Biochemist: A phenylalanine on one of the target's helices stands out at this site, with methionines and an isoleucine for company. The target is ketosteroid isomerase from Caulobacter, and the design is an 87-residue minibinder.

Target sequence: MSAAEPVRLATLAAAQRYVDAWVAGDFPAMMAAYSDDFVLHWFGQNPFARTYEGREAAIGALMEFTRRTGRRLLAVVDVMAGAERATVIVREQITVGEETREIERTLVYRVANDQLAECWVYDQDQRFIDRALSA

Starting binder: MDREELRRRIEEILRDAEASPDLSAATIGRAARRVLIAMGEFDPSERDGEVVRALLWFLAEEGETSSRFSRESAKVFLRLALRALSR

Here is the predicted structure of the unmutated complex.
């Protein structure tokens, strides 16, 4: 067993470094946490529902989402890790028109070489997100 | 504005920020907003253009409004935009 625990802790550490940088607004540290070939998977029925290959495209999509919705981090609910995957649960504030909601997002990361290599975004309220990104 | 001119303008902002340690995130953000305005008059409709617009928008918004947004963060966004234009 002991061989698996160091791997899990390294995976957790990679995710925790990113989360700490996010909370601090430390973009140099956030960029350092992502691999150059980072891949983002976004789901739903909206123009953003596709795969973004490369760190620049992924961050661009996240910033455009922020521009459209005023997205703001409210809390990091949990950070969990297995051998090669980490899960980060956050609560964010989203506004579309005059409707403001707090939503939970679950971010599953694949970790490789102590960096975040891939992410799958799961939204609690996909219908609201689809509306927000389609407006 | 075409892709080459956009790249040159972003490079100039980054160059100025690297040469002048006193150049604040707010000043860098205002420069980025001026590029955004110029892009609005010339929209290439490319995926790279969409990426660059989003990155510069965030830089401009955070640089001008957030006390937590550092000049080092501003430079990160300029470099990301240049990487997107180099692809």
């Amino acid at each position: 067993m002991s061989a698996a625990e160091p791997v899990r802790l390294a995976t957790l550490a990679a995710a925790q470094r990113y989360v700490d940088a996010w909370v601090a607004g430390d973009f140099p540290a956030m960029m350092a946490a992502y691999s150059d070939d980072f891949v983002l998977h976004w789901f739903g029925q909206n123009p953003f529902a596709r795969t973004y290959e490369g760190r620049e495209a992924a961050i661009g999509a996240l910033m455009e989402f922020t521009r459209r919705t005023g997205r703001r981090l409210l809390a990091v609910v949990d950070v969990m890790a297995g051998a090669e995957r980490a899960t980060v649960i956050v609560r964010e504030q989203i506004t579309v028109g005059e409707e403001t909601r707090e939503i939970e997002r679950t971010l599953v990361y694949r970790v490789a070489n102590d960096q975040l290599a891939e992410c799958w975004v799961y939204d609690q309220d996909q219908r609201f997100i689809d509306r927000a990104l389609s407006a | 504005m075409d892709r080459e001119e956009l790249r040159r303008r972003i490079e100039e902002i980054l160059r100025d920020a690297e040469a002048s340690p006193d150049l604040s995130a707010a000043t860098i953000g205002r420069a980025a907003r001026r590029v955004l305005i110029a892009m609005g008059e010339f929209d290439p409709s490319e995926r790279d253009g969409e990426v660059v617009r989003a990155l510069l928008w965030f830089l401009a918004e955070e640089g001008e409004t957030s006390s937590r947004f550092s000049r080092e963060s501003a430079k990160v966004f300029l470099r990301l935009a240049l990487r997107a234009l180099s692809r």

How do they meet?

Structural biologist: That phenylalanine is the target's Phe27. The binder's third and fourth helices, and the loop between them, cover it along with the target's Met31, Ile59 and Met63, and extend to its Glu56. Nothing here is measured in a lab: the structures are computed, and each effect is judged from the predicted interface. Every variant is built on the best design so far, which I call the template.

Biochemist: The binder's terminal Arg87 only grazes the target's Glu56. What's the verdict on valine in its place?

Structural biologist: Strongly unfavourable, with much weaker predicted binding. The variant has no reliable placement on the target. Losing a positive charge near a glutamate may matter, but such a faint contact doesn't explain so large a drop.

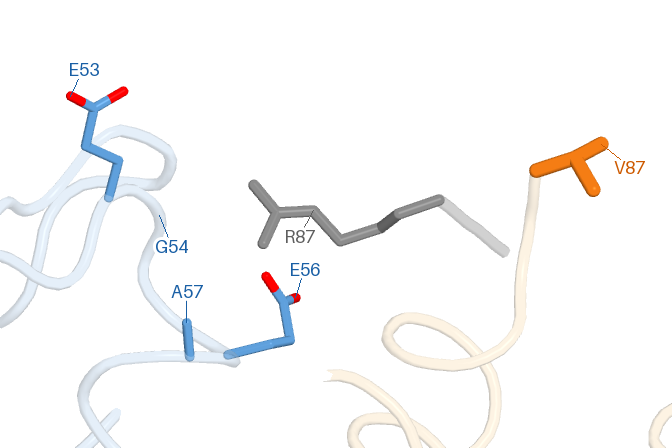
Valine in place of Arg87 near the target's Glu56 and Ala57, with the old side chain gray, the new one orange and target residues blue. Throughout, dashed lines are the polar contacts of just the one model drawn; the text goes by what most predictions agree on, which may be fewer bonds.

Biochemist: Phe58, in the binder's third helix, rests against the target's Phe27, Met63 and Thr66. Suppose valine takes its place. What happens to binding?

Structural biologist: It is predicted to weaken sharply, and no dependable bound arrangement emerges. A short, branched valine probably can't span the surface that the ring covers.

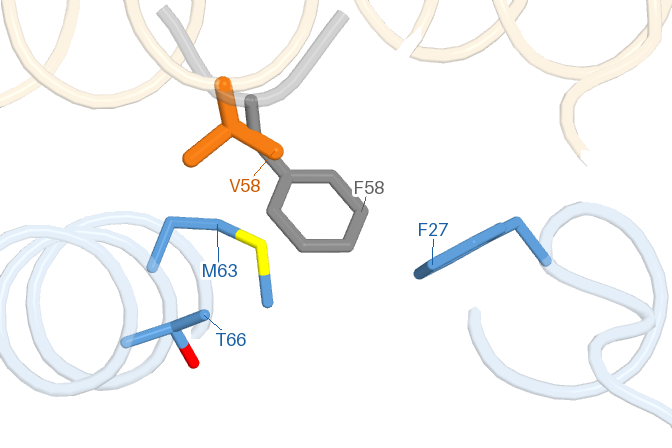
Valine in place of Phe58, with the target's Phe27, Met63 and Thr66.

Biochemist: The binder's loop residue Phe69 also leans on the target's Phe27. Is glutamate there an upgrade or a downgrade?

Structural biologist: A large predicted downgrade, leaving the binder's position uncertain. The edit trades contact between aromatic rings for a charge beside a nonpolar surface, where shedding water is likely to be costly.

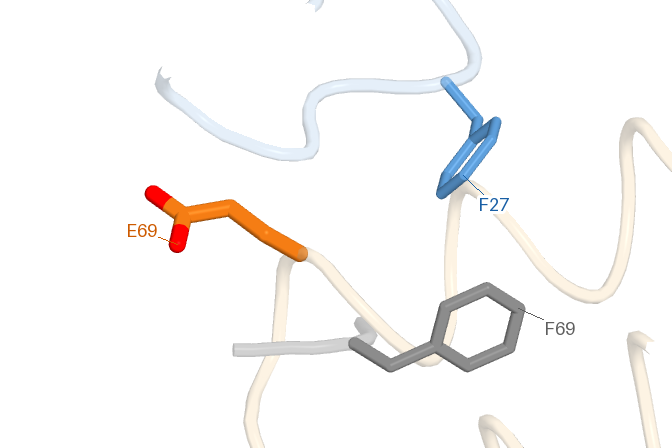
Glutamate in place of Phe69 beside the target's Phe27, with the variant laid onto the template's pose.

Biochemist: Ala84, in the binder's fourth helix, touches the target's Glu56. What's the verdict on asparagine in its place?

Structural biologist: Unfavourable, with far weaker binding expected and no trustworthy model of the complex. Alanine is compact and suits a helix, so I suspect the added bulk fits poorly, and asparagine is also a weaker helix former.

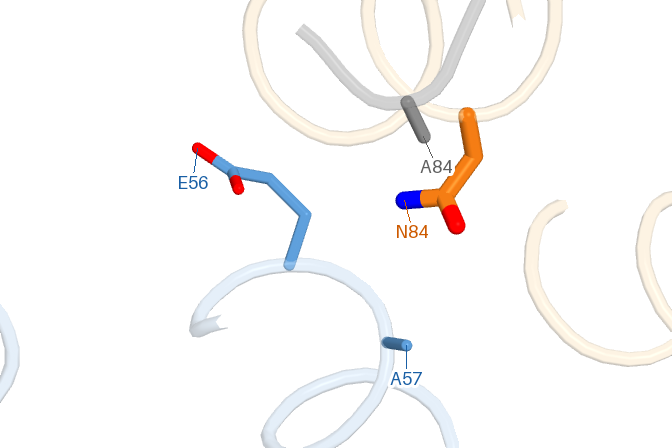
Asparagine in place of Ala84, with the target's Glu56 and Ala57.

Biochemist: Phe77, on the same binder helix, contacts the target's Phe27 and Met63. What would leucine do there?

Structural biologist: It would probably weaken binding a great deal, and the prediction can't settle on a docked position. Leucine is still hydrophobic, which suggests that the ring's size and flat shape matter too.

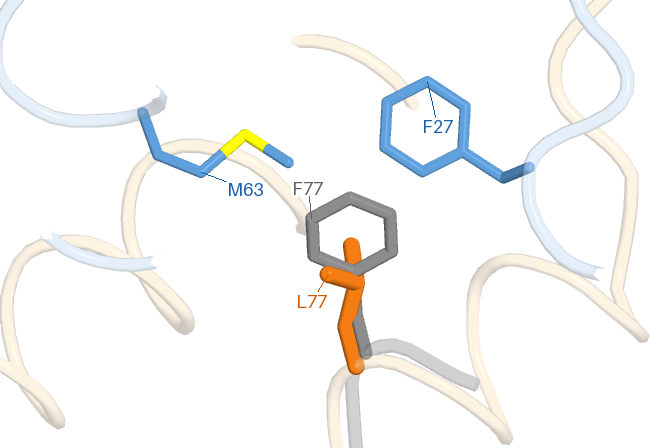
Leucine in place of Phe77, with the target's Phe27 and Met63.

Biochemist: Ala54, in the binder's third helix, lies against the target's Gly60 and Glu64. Is leucine in its place an upgrade or a downgrade?

Structural biologist: A steep downgrade in predicted binding, with no convincing complex. Glycine has no side chain, so another helix can come very close there. Leucine may prop the helices apart.

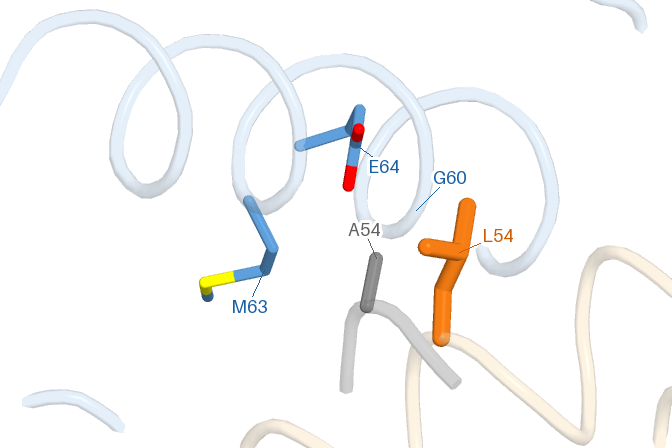
Leucine in place of Ala54, with the target's Gly60, Met63 and Glu64.

Biochemist: Back to the binder's Phe77, against the target's Phe27 and Met63. What's the verdict on tyrosine?

Structural biologist: Very unfavourable: computed binding is much weaker, and the docking becomes unreliable. Tyrosine adds only a hydroxyl, which plausibly lands in a nonpolar spot without room or a hydrogen-bond partner.

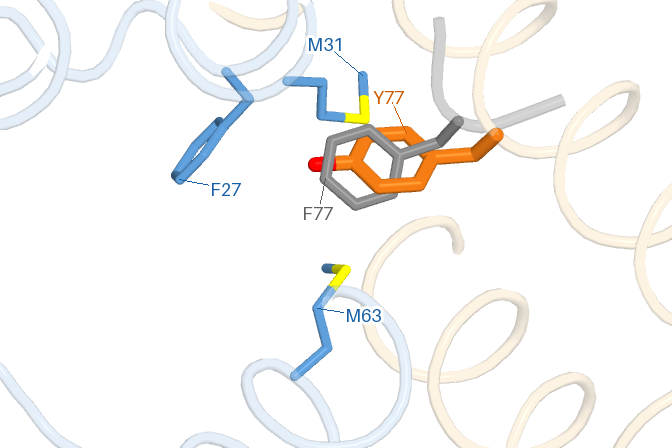
Tyrosine in place of Phe77, with the target's Phe27, Met31 and Met63.

Biochemist: Leu55, in the binder's third helix, meets the target's Ile59. Suppose valine is introduced there. What happens?

Structural biologist: Binding is expected to fall a long way. Val55 touches the target's Met63 instead of Ile59. The binder's Val51 shifts from the target's Ala57 to Gly60, while the binder's Ala54 and Leu80 lose the target's Gly60 and Met31, respectively. The shorter side chain seems to disturb how both helices sit.

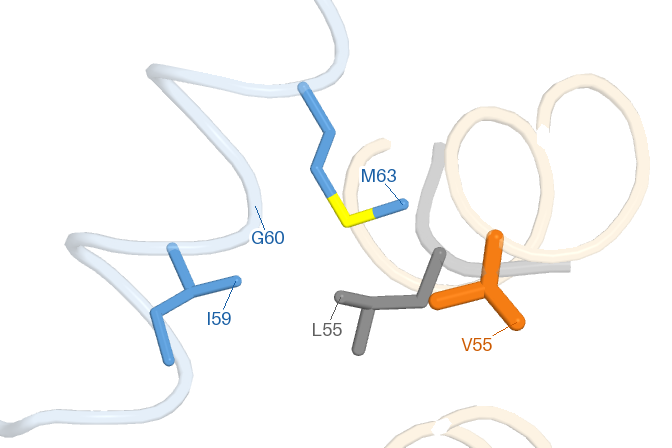
Valine in place of Leu55, with the target's Ile59, Gly60 and Met63.

Biochemist: Ser70, in the binder's loop, has no lasting contact with the target. Is threonine in its place an upgrade or a downgrade?

Structural biologist: A predicted upgrade, so Thr70 enters the template. It makes no consistent target contact either, and the binder's Leu80 loses the target's Ile59. The contacts don't account for the gain, though an effect on the loop's shape is possible.

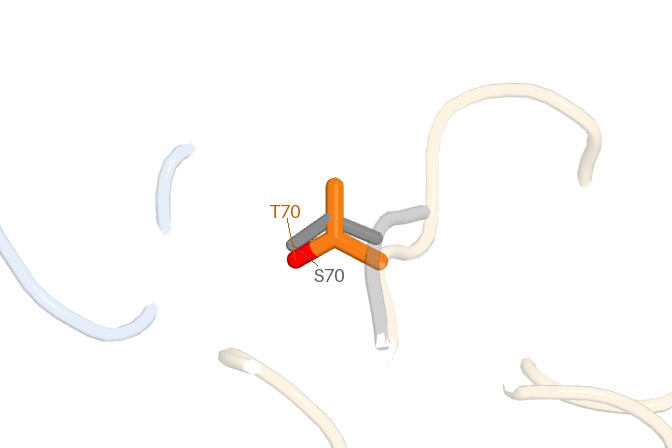
Threonine in place of Ser70, with no target residue close enough to be drawn.

Biochemist: Val51, in the binder's third helix, sits on the target's Glu56 and Ala57. What's the verdict on threonine there?

Structural biologist: Favourable: predicted binding improves, and the template now carries Thr51 and Thr70. Threonine keeps Glu56 and lets go of Ala57. The binder's Leu55 gains the target's Gly60, and its Leu80 regains the target's Ile59. A similarly sized but more polar side chain may suit the charged neighbour and let the helices settle.

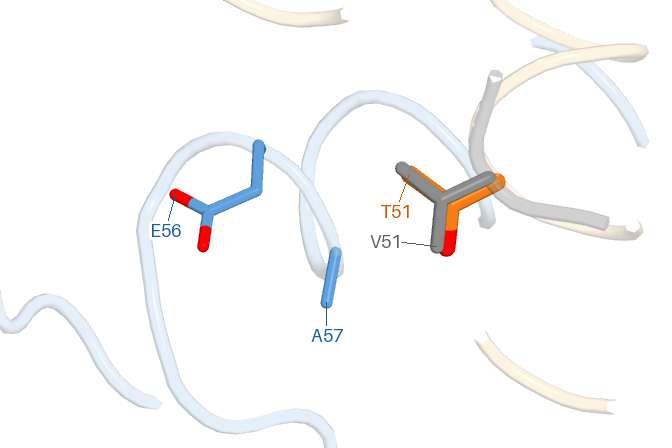
Threonine in place of Val51, with the target's Glu56 and Ala57.

Biochemist: Suppose asparagine goes in place of the binder's Ala54, which faces the target's Gly60 and Glu64. How does binding respond?

Structural biologist: It is predicted to weaken. Asn54 stays against Gly60 and forms a hydrogen bond to its backbone, but no longer touches Glu64. Taken with leucine, this suggests that smallness is worth more here than an added hydrogen bond.

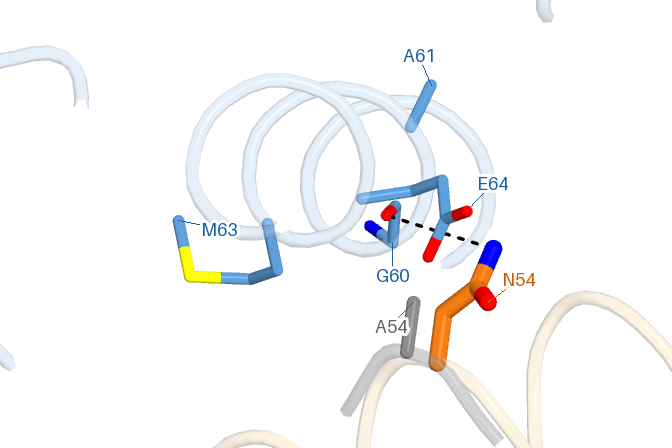
Asparagine in place of Ala54, with the target's Gly60, Ala61, Met63 and Glu64.

Biochemist: In this template, the binder's Phe77 touches the target's Ile59 as well as Phe27 and Met63. Is tyrosine an upgrade or a downgrade in this setting?

Structural biologist: Again a severe predicted downgrade, with no credible bound position. The threonine edits apparently do nothing to make this nonpolar patch accept a hydroxyl.

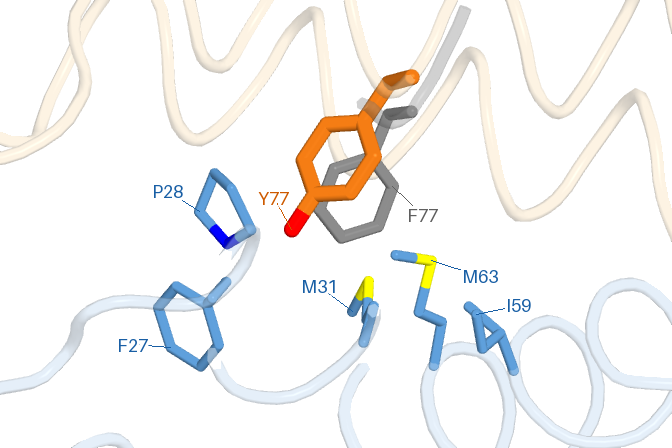
Tyrosine in place of Phe77, with the target's Phe27, Pro28, Met31, Ile59 and Met63.

Biochemist: Val76, in the binder's fourth helix, contacts the target's Pro28 and Met31. What's the verdict on alanine in its place?

Structural biologist: Favourable, with better modelled binding, so Ala76 joins both threonines in the template. Alanine keeps the same partners, and the binder's Phe77 now reaches the target's Met31. Trimming the side chain may let the helix nestle closer, and alanine also favours a helix more than valine does.

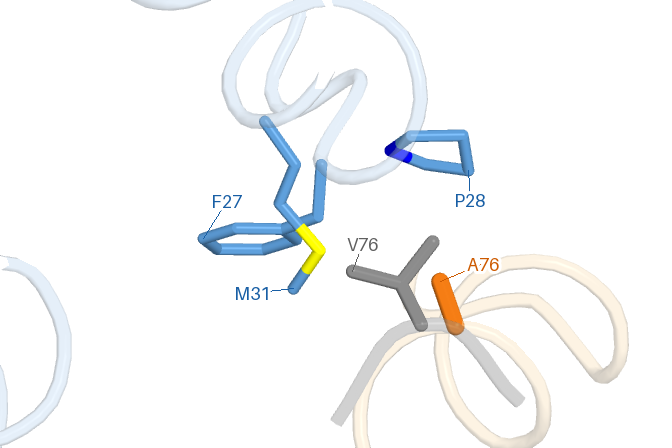
Alanine in place of Val76, with the target's Phe27, Pro28 and Met31.

Biochemist: Ser73, a turn earlier on that binder helix, touches the target's Phe27. What would happen with alanine there?

Structural biologist: Binding would weaken, by the prediction. Ala73 keeps Phe27 and picks up the target's Pro28, but the binder's Ala76 loses that proline. The packing may shift unhelpfully, or the serine hydroxyl may have a role these contacts don't reveal.

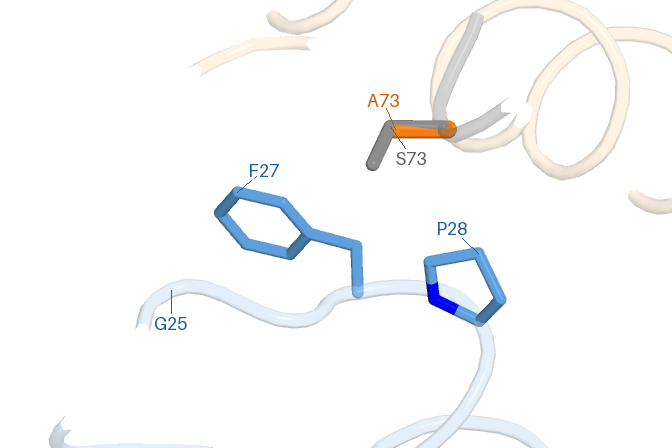
Alanine in place of Ser73, with the target's Gly25, Phe27 and Pro28.

Biochemist: Arg68, in the binder's loop, hydrogen-bonds to the backbone of the target's Val23 and Ala24. Is leucine in its place an upgrade or a downgrade?

Structural biologist: A downgrade in computed binding. Leu68 finds no steady partner on the target. Those target residues end a helix, where free backbone carbonyls suit a positively charged donor, so leucine probably costs the loop an anchor.

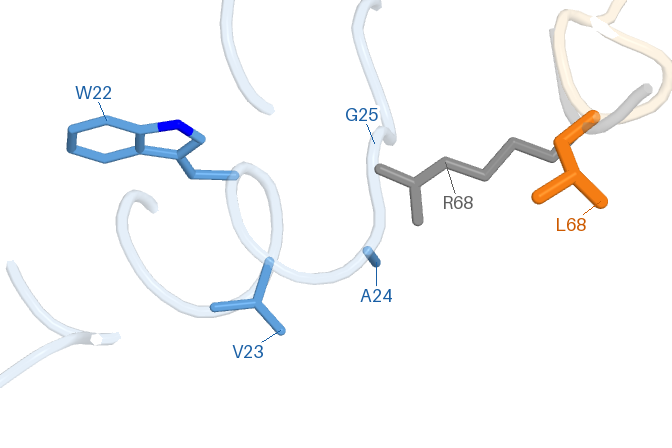
Leucine in place of Arg68, with the target's Trp22, Val23, Ala24 and Gly25.

Biochemist: The binder's Leu55 now lies on the target's Ile59 and Gly60. What's the verdict on arginine there?

Structural biologist: Highly unfavourable, with far weaker predicted binding and no well-defined complex. A long, charged side chain is likely hard to bury against that nonpolar stretch.

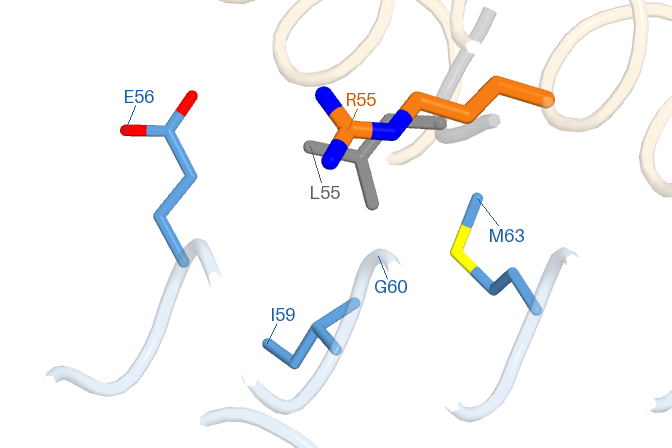
Arginine in place of Leu55, with the target's Glu56, Ile59, Gly60 and Met63.

Biochemist: Suppose it is phenylalanine in place of Leu55, over the same Ile59 and Gly60. What happens then?

Structural biologist: Binding is expected to weaken, though less drastically. The ring keeps those partners and adds the target's Glu56, while the binder's Ala54 loses the target's Glu64. Its bulk may nudge the helix away. Leucine seems to offer the best match of size and greasiness among the residues tried.

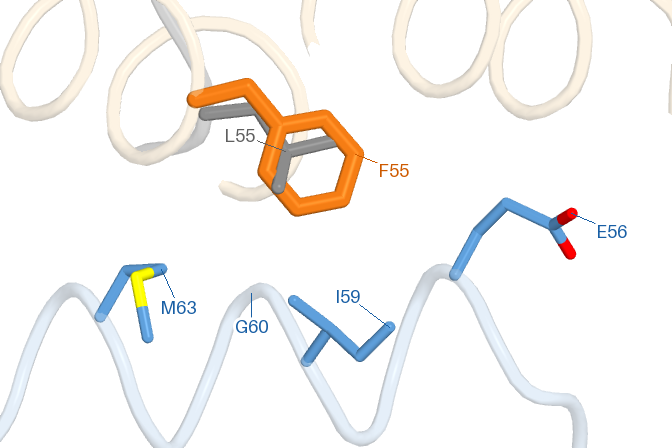
Phenylalanine in place of Leu55, with the target's Glu56, Ile59, Gly60 and Met63.

Biochemist: The binder's Ala84 still rests on the target's Glu56. Is histidine in its place an upgrade or a downgrade?

Structural biologist: A predicted downgrade. His84 touches the same glutamate, so the contacts give no clear cause. As with asparagine, extra bulk or a less stable helix is a reasonable guess.

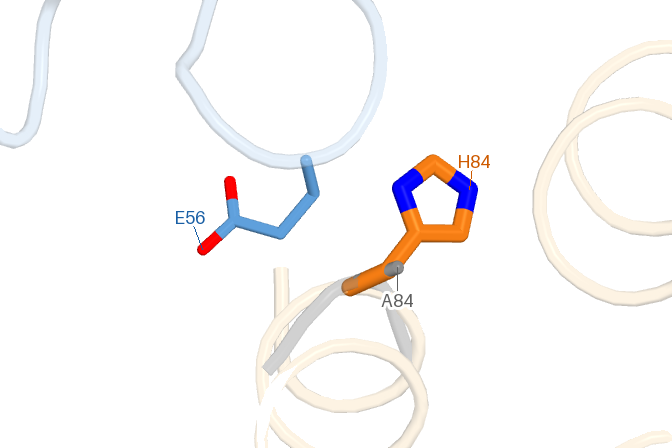
Histidine in place of Ala84, with the target's Glu56.

Biochemist: Which design comes out best overall?

Structural biologist: The one with threonine in place of Val51, threonine in place of Ser70 and alanine in place of Val76. It is predicted to bind far better than the starting design, and its interface is modelled with confidence.

Final binder: MDREELRRRIEEILRDAEASPDLSAATIGRAARRVLIAMGEFDPSERDGETVRALLWFLAEEGETSSRFTRESAKAFLRLALRALSR

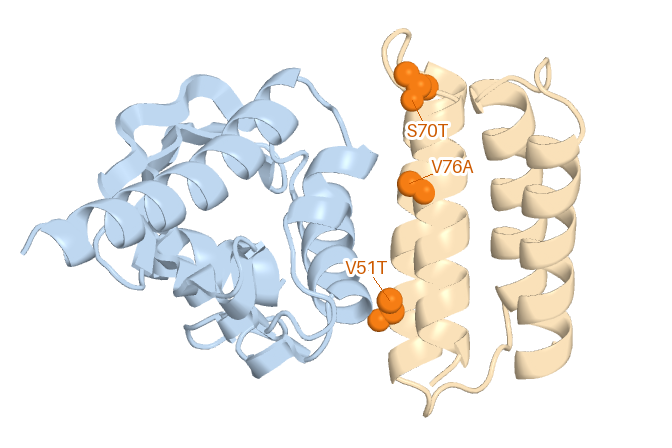
The whole final complex, with the target pale blue, the binder pale orange and the binder's edited Thr51, Thr70 and Ala76 side chains as orange spheres.

Biochemist: So what does this target want from a binder?

Structural biologist: The predictions favour phenylalanines at binder positions 58, 69 and 77, gathered around the target's Phe27 and the nearby methionines, and leucine at 55 against the target's Ile59 and Gly60. Around that core they favour small binder side chains: alanine at 54, 76 and 84, serine at 73, and threonine at 51 beside the target's Glu56.

At the edges, they favour the binder's Arg68 for bonding to the target's backbone, along with its Thr70 and Arg87, for reasons the contacts leave open. The binder's Trp57 and Leu80 add packing, and its Arg83 forms salt bridges with the target's Asp36 and Glu56, but no variant tests those positions.

The predictions argue against shrinking the core side chains, bringing a charge or hydroxyl onto the nonpolar patch at binder positions 55, 69 or 77, and adding bulk at 54, 55 or 84. They favour keeping the aromatic core intact and making modest edits around it.